A nanobody against an ORF6N domain-containing protein

Our starting design is a nanobody that sits with all three CDR loops against an ORF6N domain-containing protein from Bacteroidales.

The target sequence: MDLQIIQNKIFEVRGYRVMLDLHLAELYQVETRALKQAVKRNIDRFPSDFMFELNKDEWLGLITNCDKFPDNIRHTPTPPMAFTEQG

The starting nanobody: QVQLQESGGGLVQAGGSLRLSCTYSGQISSILLFGWFRQAPGKERETVATIFAKIGLTQYADAVKGRFTISRDNAKDTVYLEMNSLKPEDTAVYYCASTTLSPDGTLTDNWGQGTQVTVSS

Co-folded model of the target and the binder:
Amino acid sequence: MDLQIIQNKIFEVRGYRVMLDLHLAELYQVETRALKQAVKRNIDRFPSDFMFELNKDEWLGLITNCDKFPDNIRHTPTPPMAFTEQG
Amino acid sequence: QVQLQESGGGLVQAGGSLRLSCTYSGQISSILLFGWFRQAPGKERETVATIFAKIGLTQYADAVKGRFTISRDNAKDTVYLEMNSLKPEDTAVYYCASTTLSPDGTLTDNWGQGTQVTVSS
């Protein structure tokens, strides 16, 4: 896994370093919906603040200020799930 | 399949430190997370710390924040749990686990055999 690819997909949201569900799904070559369902079905096994869903304003801010997102995501944005680094 | 083997457990005095190791092998490319879990007698198994395998983001249970550190050394195929400022309530069997994400979105856990940590007062 290329470090530059990973670094380009780490953002700061609410003071956390995060990776978004679409980028994590890409790394594992799975559909984003499949990743989100797997996490939601198993959420009780993870520490608190392991993930949160972006609100619309946070998502719009990332899309507007960053060209790292695919064009189709920019056109029909649904706020993604963010996986956090705590601590 | 992923195989996991814990080591490094033992008896330690309160306030002391211990480092657990978990060596892993097998089909590791689809591992989403590694984690440390613990189970004290008469209690349910609980999450201690997790680390995302490919991106390195870490998460901790509230009870261990600031005292425990999870890390991974990819060159040695090993996940570590550094435990500092140990308390008697940290006494438990500690398990290493991996969570594999299949293409259809199924999560599958693989568990080690566990290593005993005993913290005396």

Numbering runs sequentially along each chain, not by an antibody scheme. CDR1 lies against the target's Y28 and F46. CDR2 covers a hydrophobic patch including the target's L24, F50 and F83, and hydrogen-bonds to its T84 and Q86. CDR3 reaches the target helix bearing A38 and N42, and the binder's D109 forms a salt bridge with the target's R45.

Every structure here, and every verdict on whether binding rises, falls or holds, is computed rather than measured. Each variant is built on the best design so far, the incumbent, and compared with it. Swaps are always in the binder, and the residues they touch are the target's.

We begin with L to Y at position 33 and S to I at position 102. The CDR1 leucine rests against F46, while the CDR3 serine only grazes V30. The result is a predicted loss, with no reliable placement of the nanobody. Tyrosine may fit poorly beside F46, but either swap could be responsible.

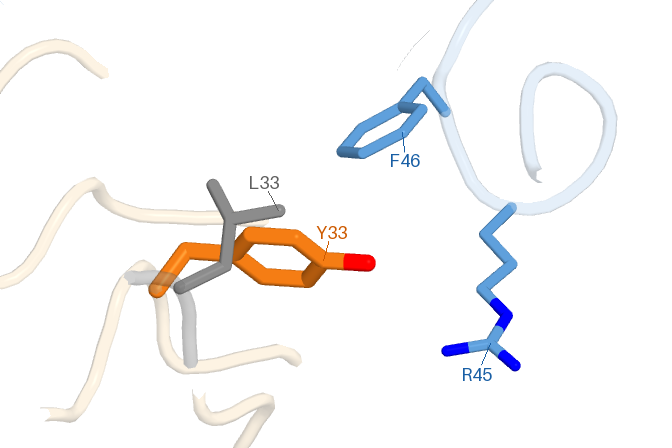
L to Y at position 33 near target R45 and F46, with the old side chain gray, the new one orange and target residues blue. Each close-up shows one of several predicted models, with close polar atoms joined by dashes; some don't hold up in repeat predictions, and the text doesn't count them.

Next come L to G at position 32 and T to H at position 50. L32 leans on L24 and Y28 and hydrogen-bonds to Y28 through its backbone; T50, in CDR2, brushes P47. Again we get a predicted loss and an uncertain pose. Glycine removes a hydrophobic side chain and loosens the loop, a plausible cost.

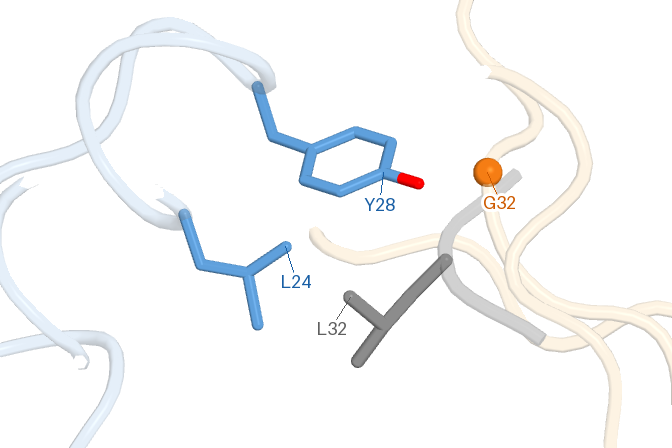
L to G at position 32, with target L24 and Y28.

Now take L to K at position 33, K to E at position 54 and L to M at position 57. L33 touches F46. In CDR2, K54 lies along M1 and Y28 and bonds to the L27 backbone, while L57 meets V18, T84 and E85. The predicted loss is large, and no convincing complex emerges. Placing a charge beside F46 and reversing another are both suspects.

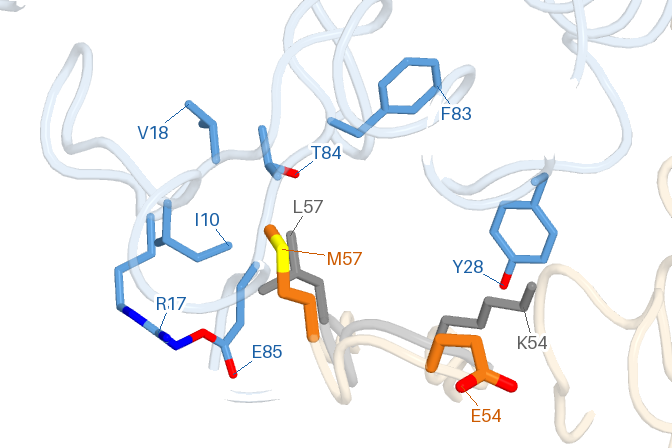
L to M at position 57 and K to E at position 54, with target residues including V18, Y28, T84 and E85.

Another variant combines S to E at position 29, I to G at position 31 and G to V at position 105. In CDR1, S29 skims Y28 and the I31 backbone bonds to it; in CDR3, G105 just reaches A34 and A38. This gives a large predicted loss, without a dependable pose. Adding and removing glycines may disturb both loops.

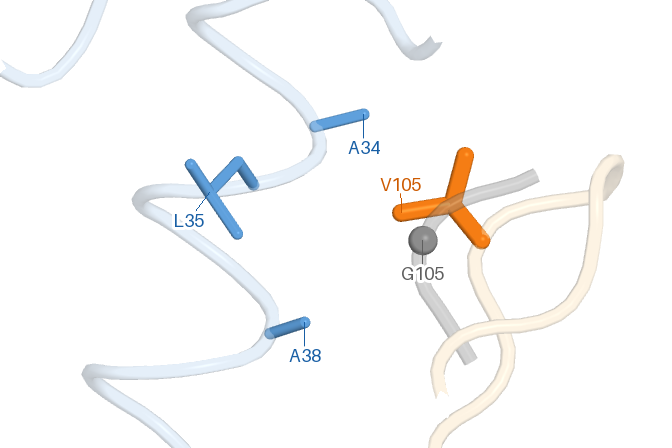
G to V at position 105, with target A34, L35 and A38.

Consider I to V at position 55 with L to F at position 107. I55 contacts I6 and M19, and L107 contacts A38 and N42. Here we see a large predicted gain, and this becomes the incumbent. V55 nestles among M19, L24, L27 and Y28, while F107 adds V39 and F46. Backbone bonds to Y28 now come from the binder's A53 and K54, and the one from I31 goes. The smaller valine may let CDR2 settle closer, though the swaps share the credit.

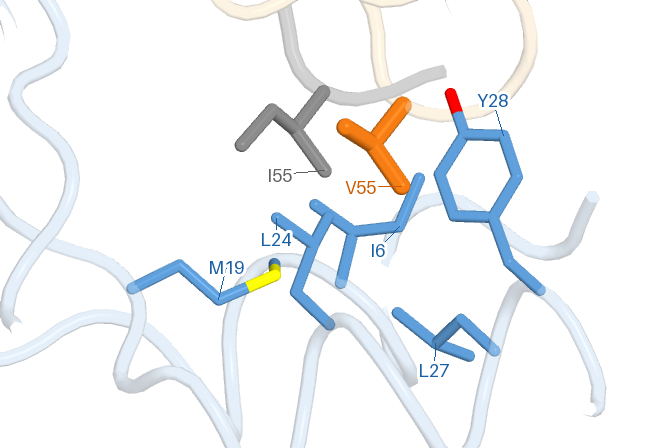
I to V at position 55, with target I6, M19, L24, L27 and Y28.

On that design we try Q to M at position 59, S to Y at position 102 and G to Y at position 105. Q59 touches F50 and Q86 and bonds to the T84 backbone; S102 grazes A34, and the G105 backbone bonds to R41. A large predicted loss follows, with the binding mode unresolved. Methionine cannot replace glutamine's hydrogen bond, and the tyrosines may crowd the helix.

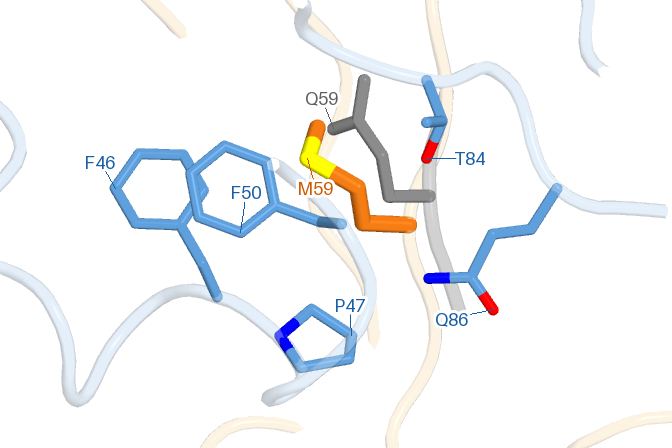
Q to M at position 59, with target residues including F50, T84 and Q86.

Then come L to M at position 57, T to L at position 100 and G to N at position 105. L57 touches E85, T100 has no lasting contact, and G105 has its backbone bond to R41. This is a predicted gain, and all three swaps carry forward. M57 spreads across M19, F83, T84 and E85. N105 keeps the R41 bond, meets A34 and hydrogen-bonds to Q37, while L100 stays off the target. Flexible methionine seems suited to the hydrophobic patch, and a small amide to the helix's polar edge.

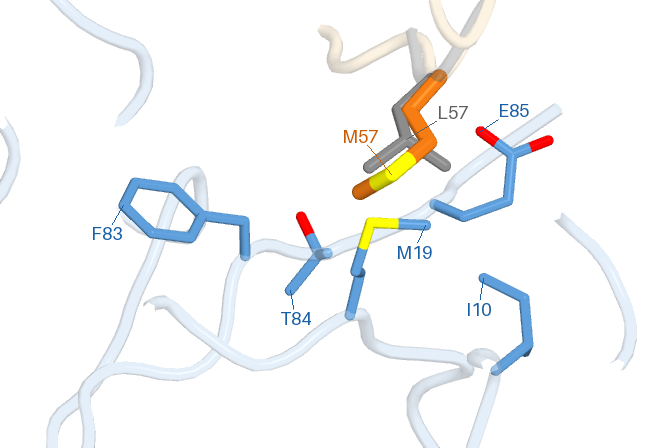
L to M at position 57, with target residues including M19, F83, T84 and E85.

We turn to L to T at position 32, T to Y at position 58 and Q to Y at position 59. L32 holds Y28, T58 hydrogen-bonds along E85, Q86 and G87, and Q59 sits by F50 and Q86, bonded to T84. The calculation returns a large predicted loss and no trustworthy pose. Adjacent tyrosines could disrupt the close pairing with this stretch of target backbone.

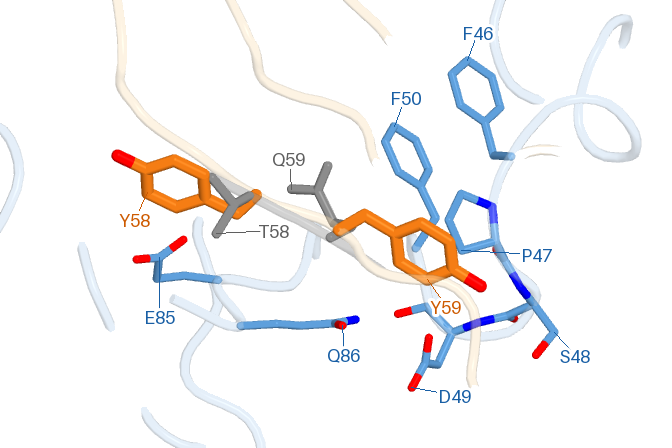
Q to Y at position 59 and T to Y at position 58, laid onto the earlier design's pose, near target F50, E85 and Q86.

Within CDR3, take T to N at position 106 and F to L at position 107. T106 brushes A38 and R41; F107 covers A38, V39, N42 and F46. The pair brings a predicted gain and becomes the incumbent. N106 hydrogen-bonds to N42, and the restored leucine keeps all those neighbours but V39. The amide pairing probably helps, and the phenylalanine appears dispensable.

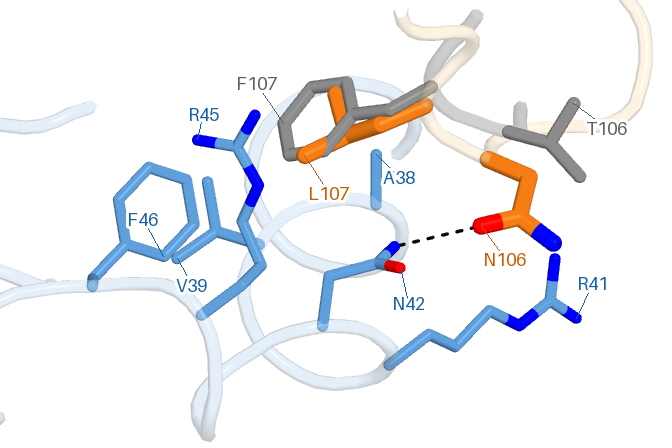
F to L at position 107 and T to N at position 106, with target residues including A38, N42 and F46.

Next are I to L at position 31, L to V at position 32 and D to Y at position 109. I31 hardly reaches Y28, L32 bonds to Y28 and rests on it and L35, and D109 pairs with R45. We get a large predicted loss, and the pose becomes unreliable. Removing the salt bridge is a likely cost, though shortening residue 32 may also matter.

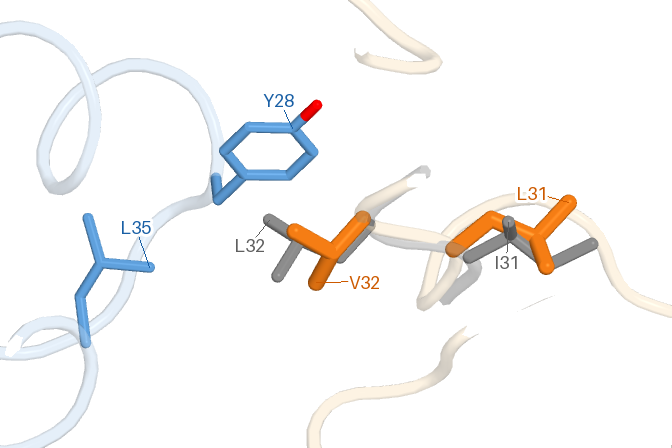
L to V at position 32 and I to L at position 31, with target Y28 and L35.

Now we pair T to V at position 58 with L to A at position 101. T58 has its bonds from E85 to G87, and L101, in CDR3, covers V30, A34 and L35. The predicted loss is large, again without a credible complex. Valine lacks threonine's hydroxyl, and alanine probably leaves that hydrophobic patch uncovered.

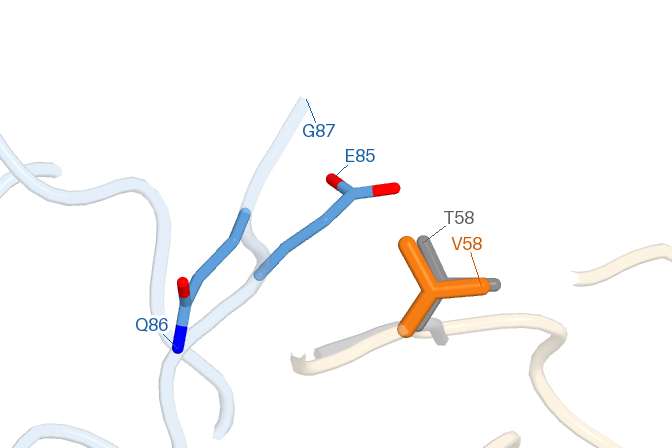
T to V at position 58, with target E85, Q86 and G87.

In CDR2, we try F to L at position 52 and T to Y at position 58. F52 sits among L24, Y28, F50 and F83, and T58 runs alongside E85 to G87. Together they produce a large predicted loss. L52 reaches only F50, and Y58 retains only the backbone pairing with Q86. Leucine seems too small for this largely aromatic pocket, although the tyrosine may contribute.

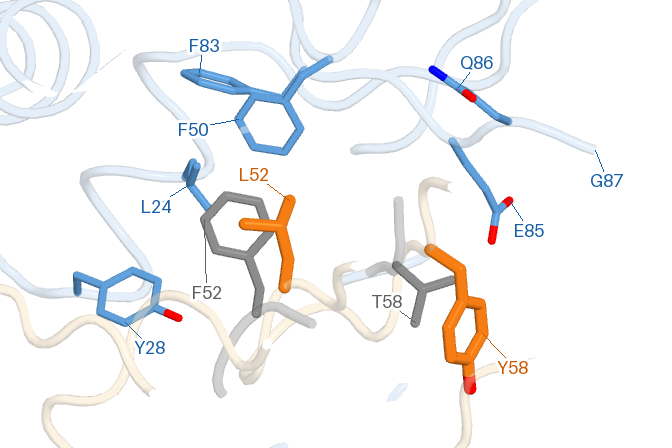
F to L at position 52 and T to Y at position 58, with target residues including L24, Y28, F50, F83 and Q86.

Another combination is L to I at position 33, T to M at position 58 and L to R at position 107. L33 touches F46 and F50, T58 bonds along E85 to G87, and L107 meets A38, N42 and F46. Predicted binding is essentially unchanged, so the incumbent stays. I33 keeps the same partners, and M58 preserves the backbone bonds to E85 and Q86, suggesting that the threonine hydroxyl is optional. R107 loses steady contact, and the contacts do not explain why no net cost appears.

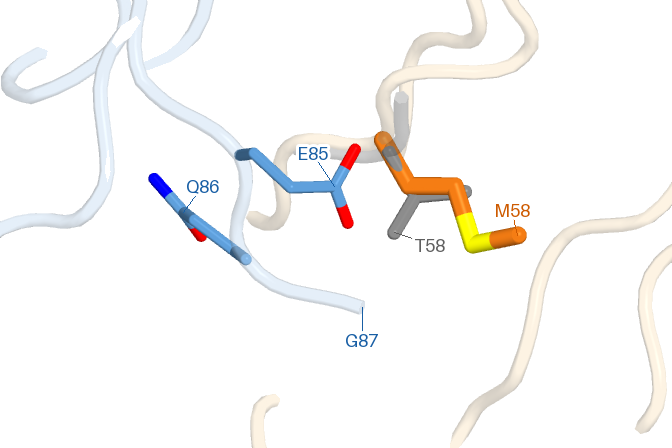
T to M at position 58, with target E85, Q86 and G87.

Take L to F at position 33 and N to R at position 105. L33 lies against F46 and F50; N105 touches A34 and bonds to Q37, A38 and R41. The outcome is a large predicted loss. F33 misses F50. R105 finds a salt bridge with E31, but approaches the like-charged R33 and gives up the Q37 and A38 bonds, possibly a poor exchange.

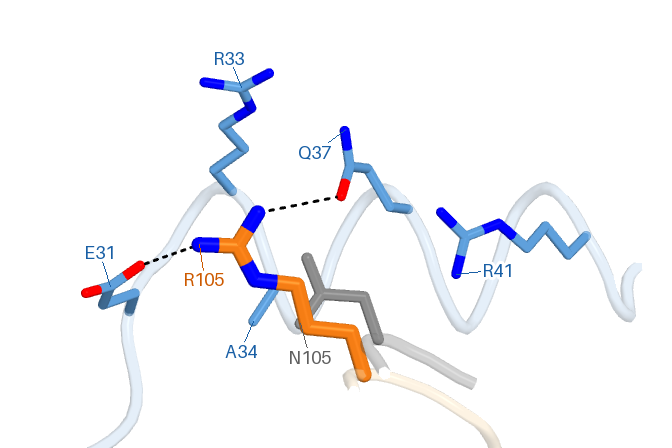
N to R at position 105, with target E31, R33, A34, Q37 and R41.

At the same sites, with the same starting contacts, we try L to R at position 33 and N to G at position 105. A predicted loss results. R33 bonds to the R45 backbone and keeps F46 but not F50, while G105 retains only the R41 bond. Thinner contact at either site could account for it.

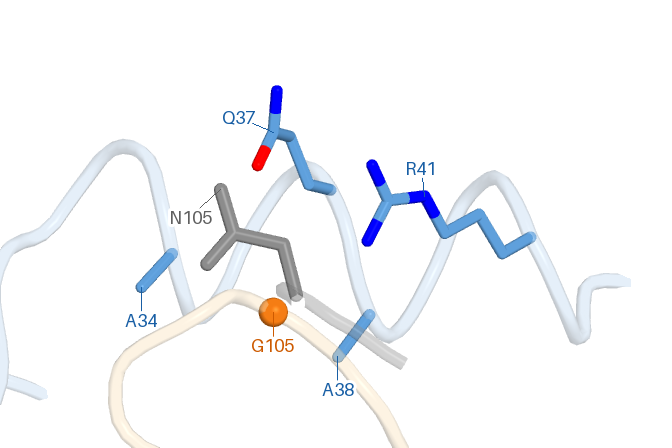
N to G at position 105, with target A34, Q37, A38 and R41.

Now consider L to F at position 32, A to S at position 53 and N to G at position 105. L32 touches Y28 and L35, its backbone and that of A53 bond to Y28, and N105 engages the helix from A34 to R41. This too is a predicted loss. F32 keeps leucine's contacts and S53 adds a bond to Y28, but G105 loses A34 and Q37, and the binder's N106 trades N42 for R41. Both returns to glycine point toward asparagine's value, though neither isolates it.

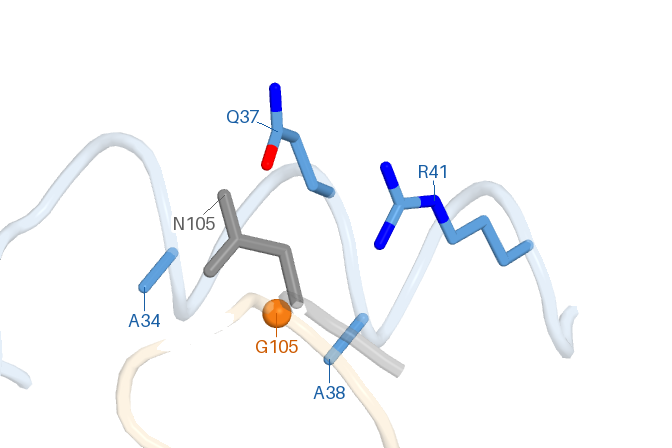
The glycine replacing asparagine at position 105, beside target A34, Q37, A38 and R41.

The overall best design carries V55, M57, L100, N105 and N106, with position 107 back at leucine. It shows a large predicted gain over the start, with a confidently modelled interface.

Its sequence: QVQLQESGGGLVQAGGSLRLSCTYSGQISSILLFGWFRQAPGKERETVATIFAKVGMTQYADAVKGRFTISRDNAKDTVYLEMNSLKPEDTAVYYCASTLLSPDNNLTDNWGQGTQVTVSS

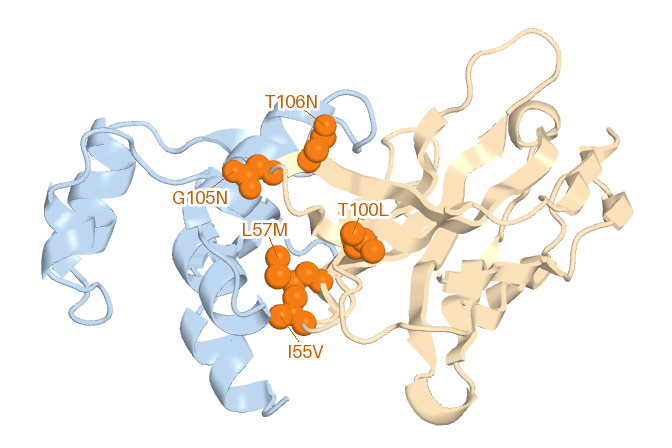
The final complex, with the target pale blue, the binder pale orange and side chains that differ from the start as orange spheres.

So what does this target want? Allowing that swaps always came in groups, the predictions favor a hydrophobic core: an aromatic binder residue at 52 among the target's L24, Y28, F50 and F83, flanked by compact valine at 55 and flexible methionine at 57. They favor leucine at binder positions 32 and 101, and leucine or isoleucine at 33 against the target's F46 and F50. Position 107 seems more forgiving.

Around that core, they favor backbone pairing between binder position 58 and the target's Q86, glutamine at 59, asparagines at 105 and 106 facing the target's Q37 and N42, and aspartate at 109 opposite its R45. They argue against shrinking the binder's hydrophobic anchors, aromatic or positively charged residues at 33, tyrosine at 58 or 59, and bulky side chains at 105.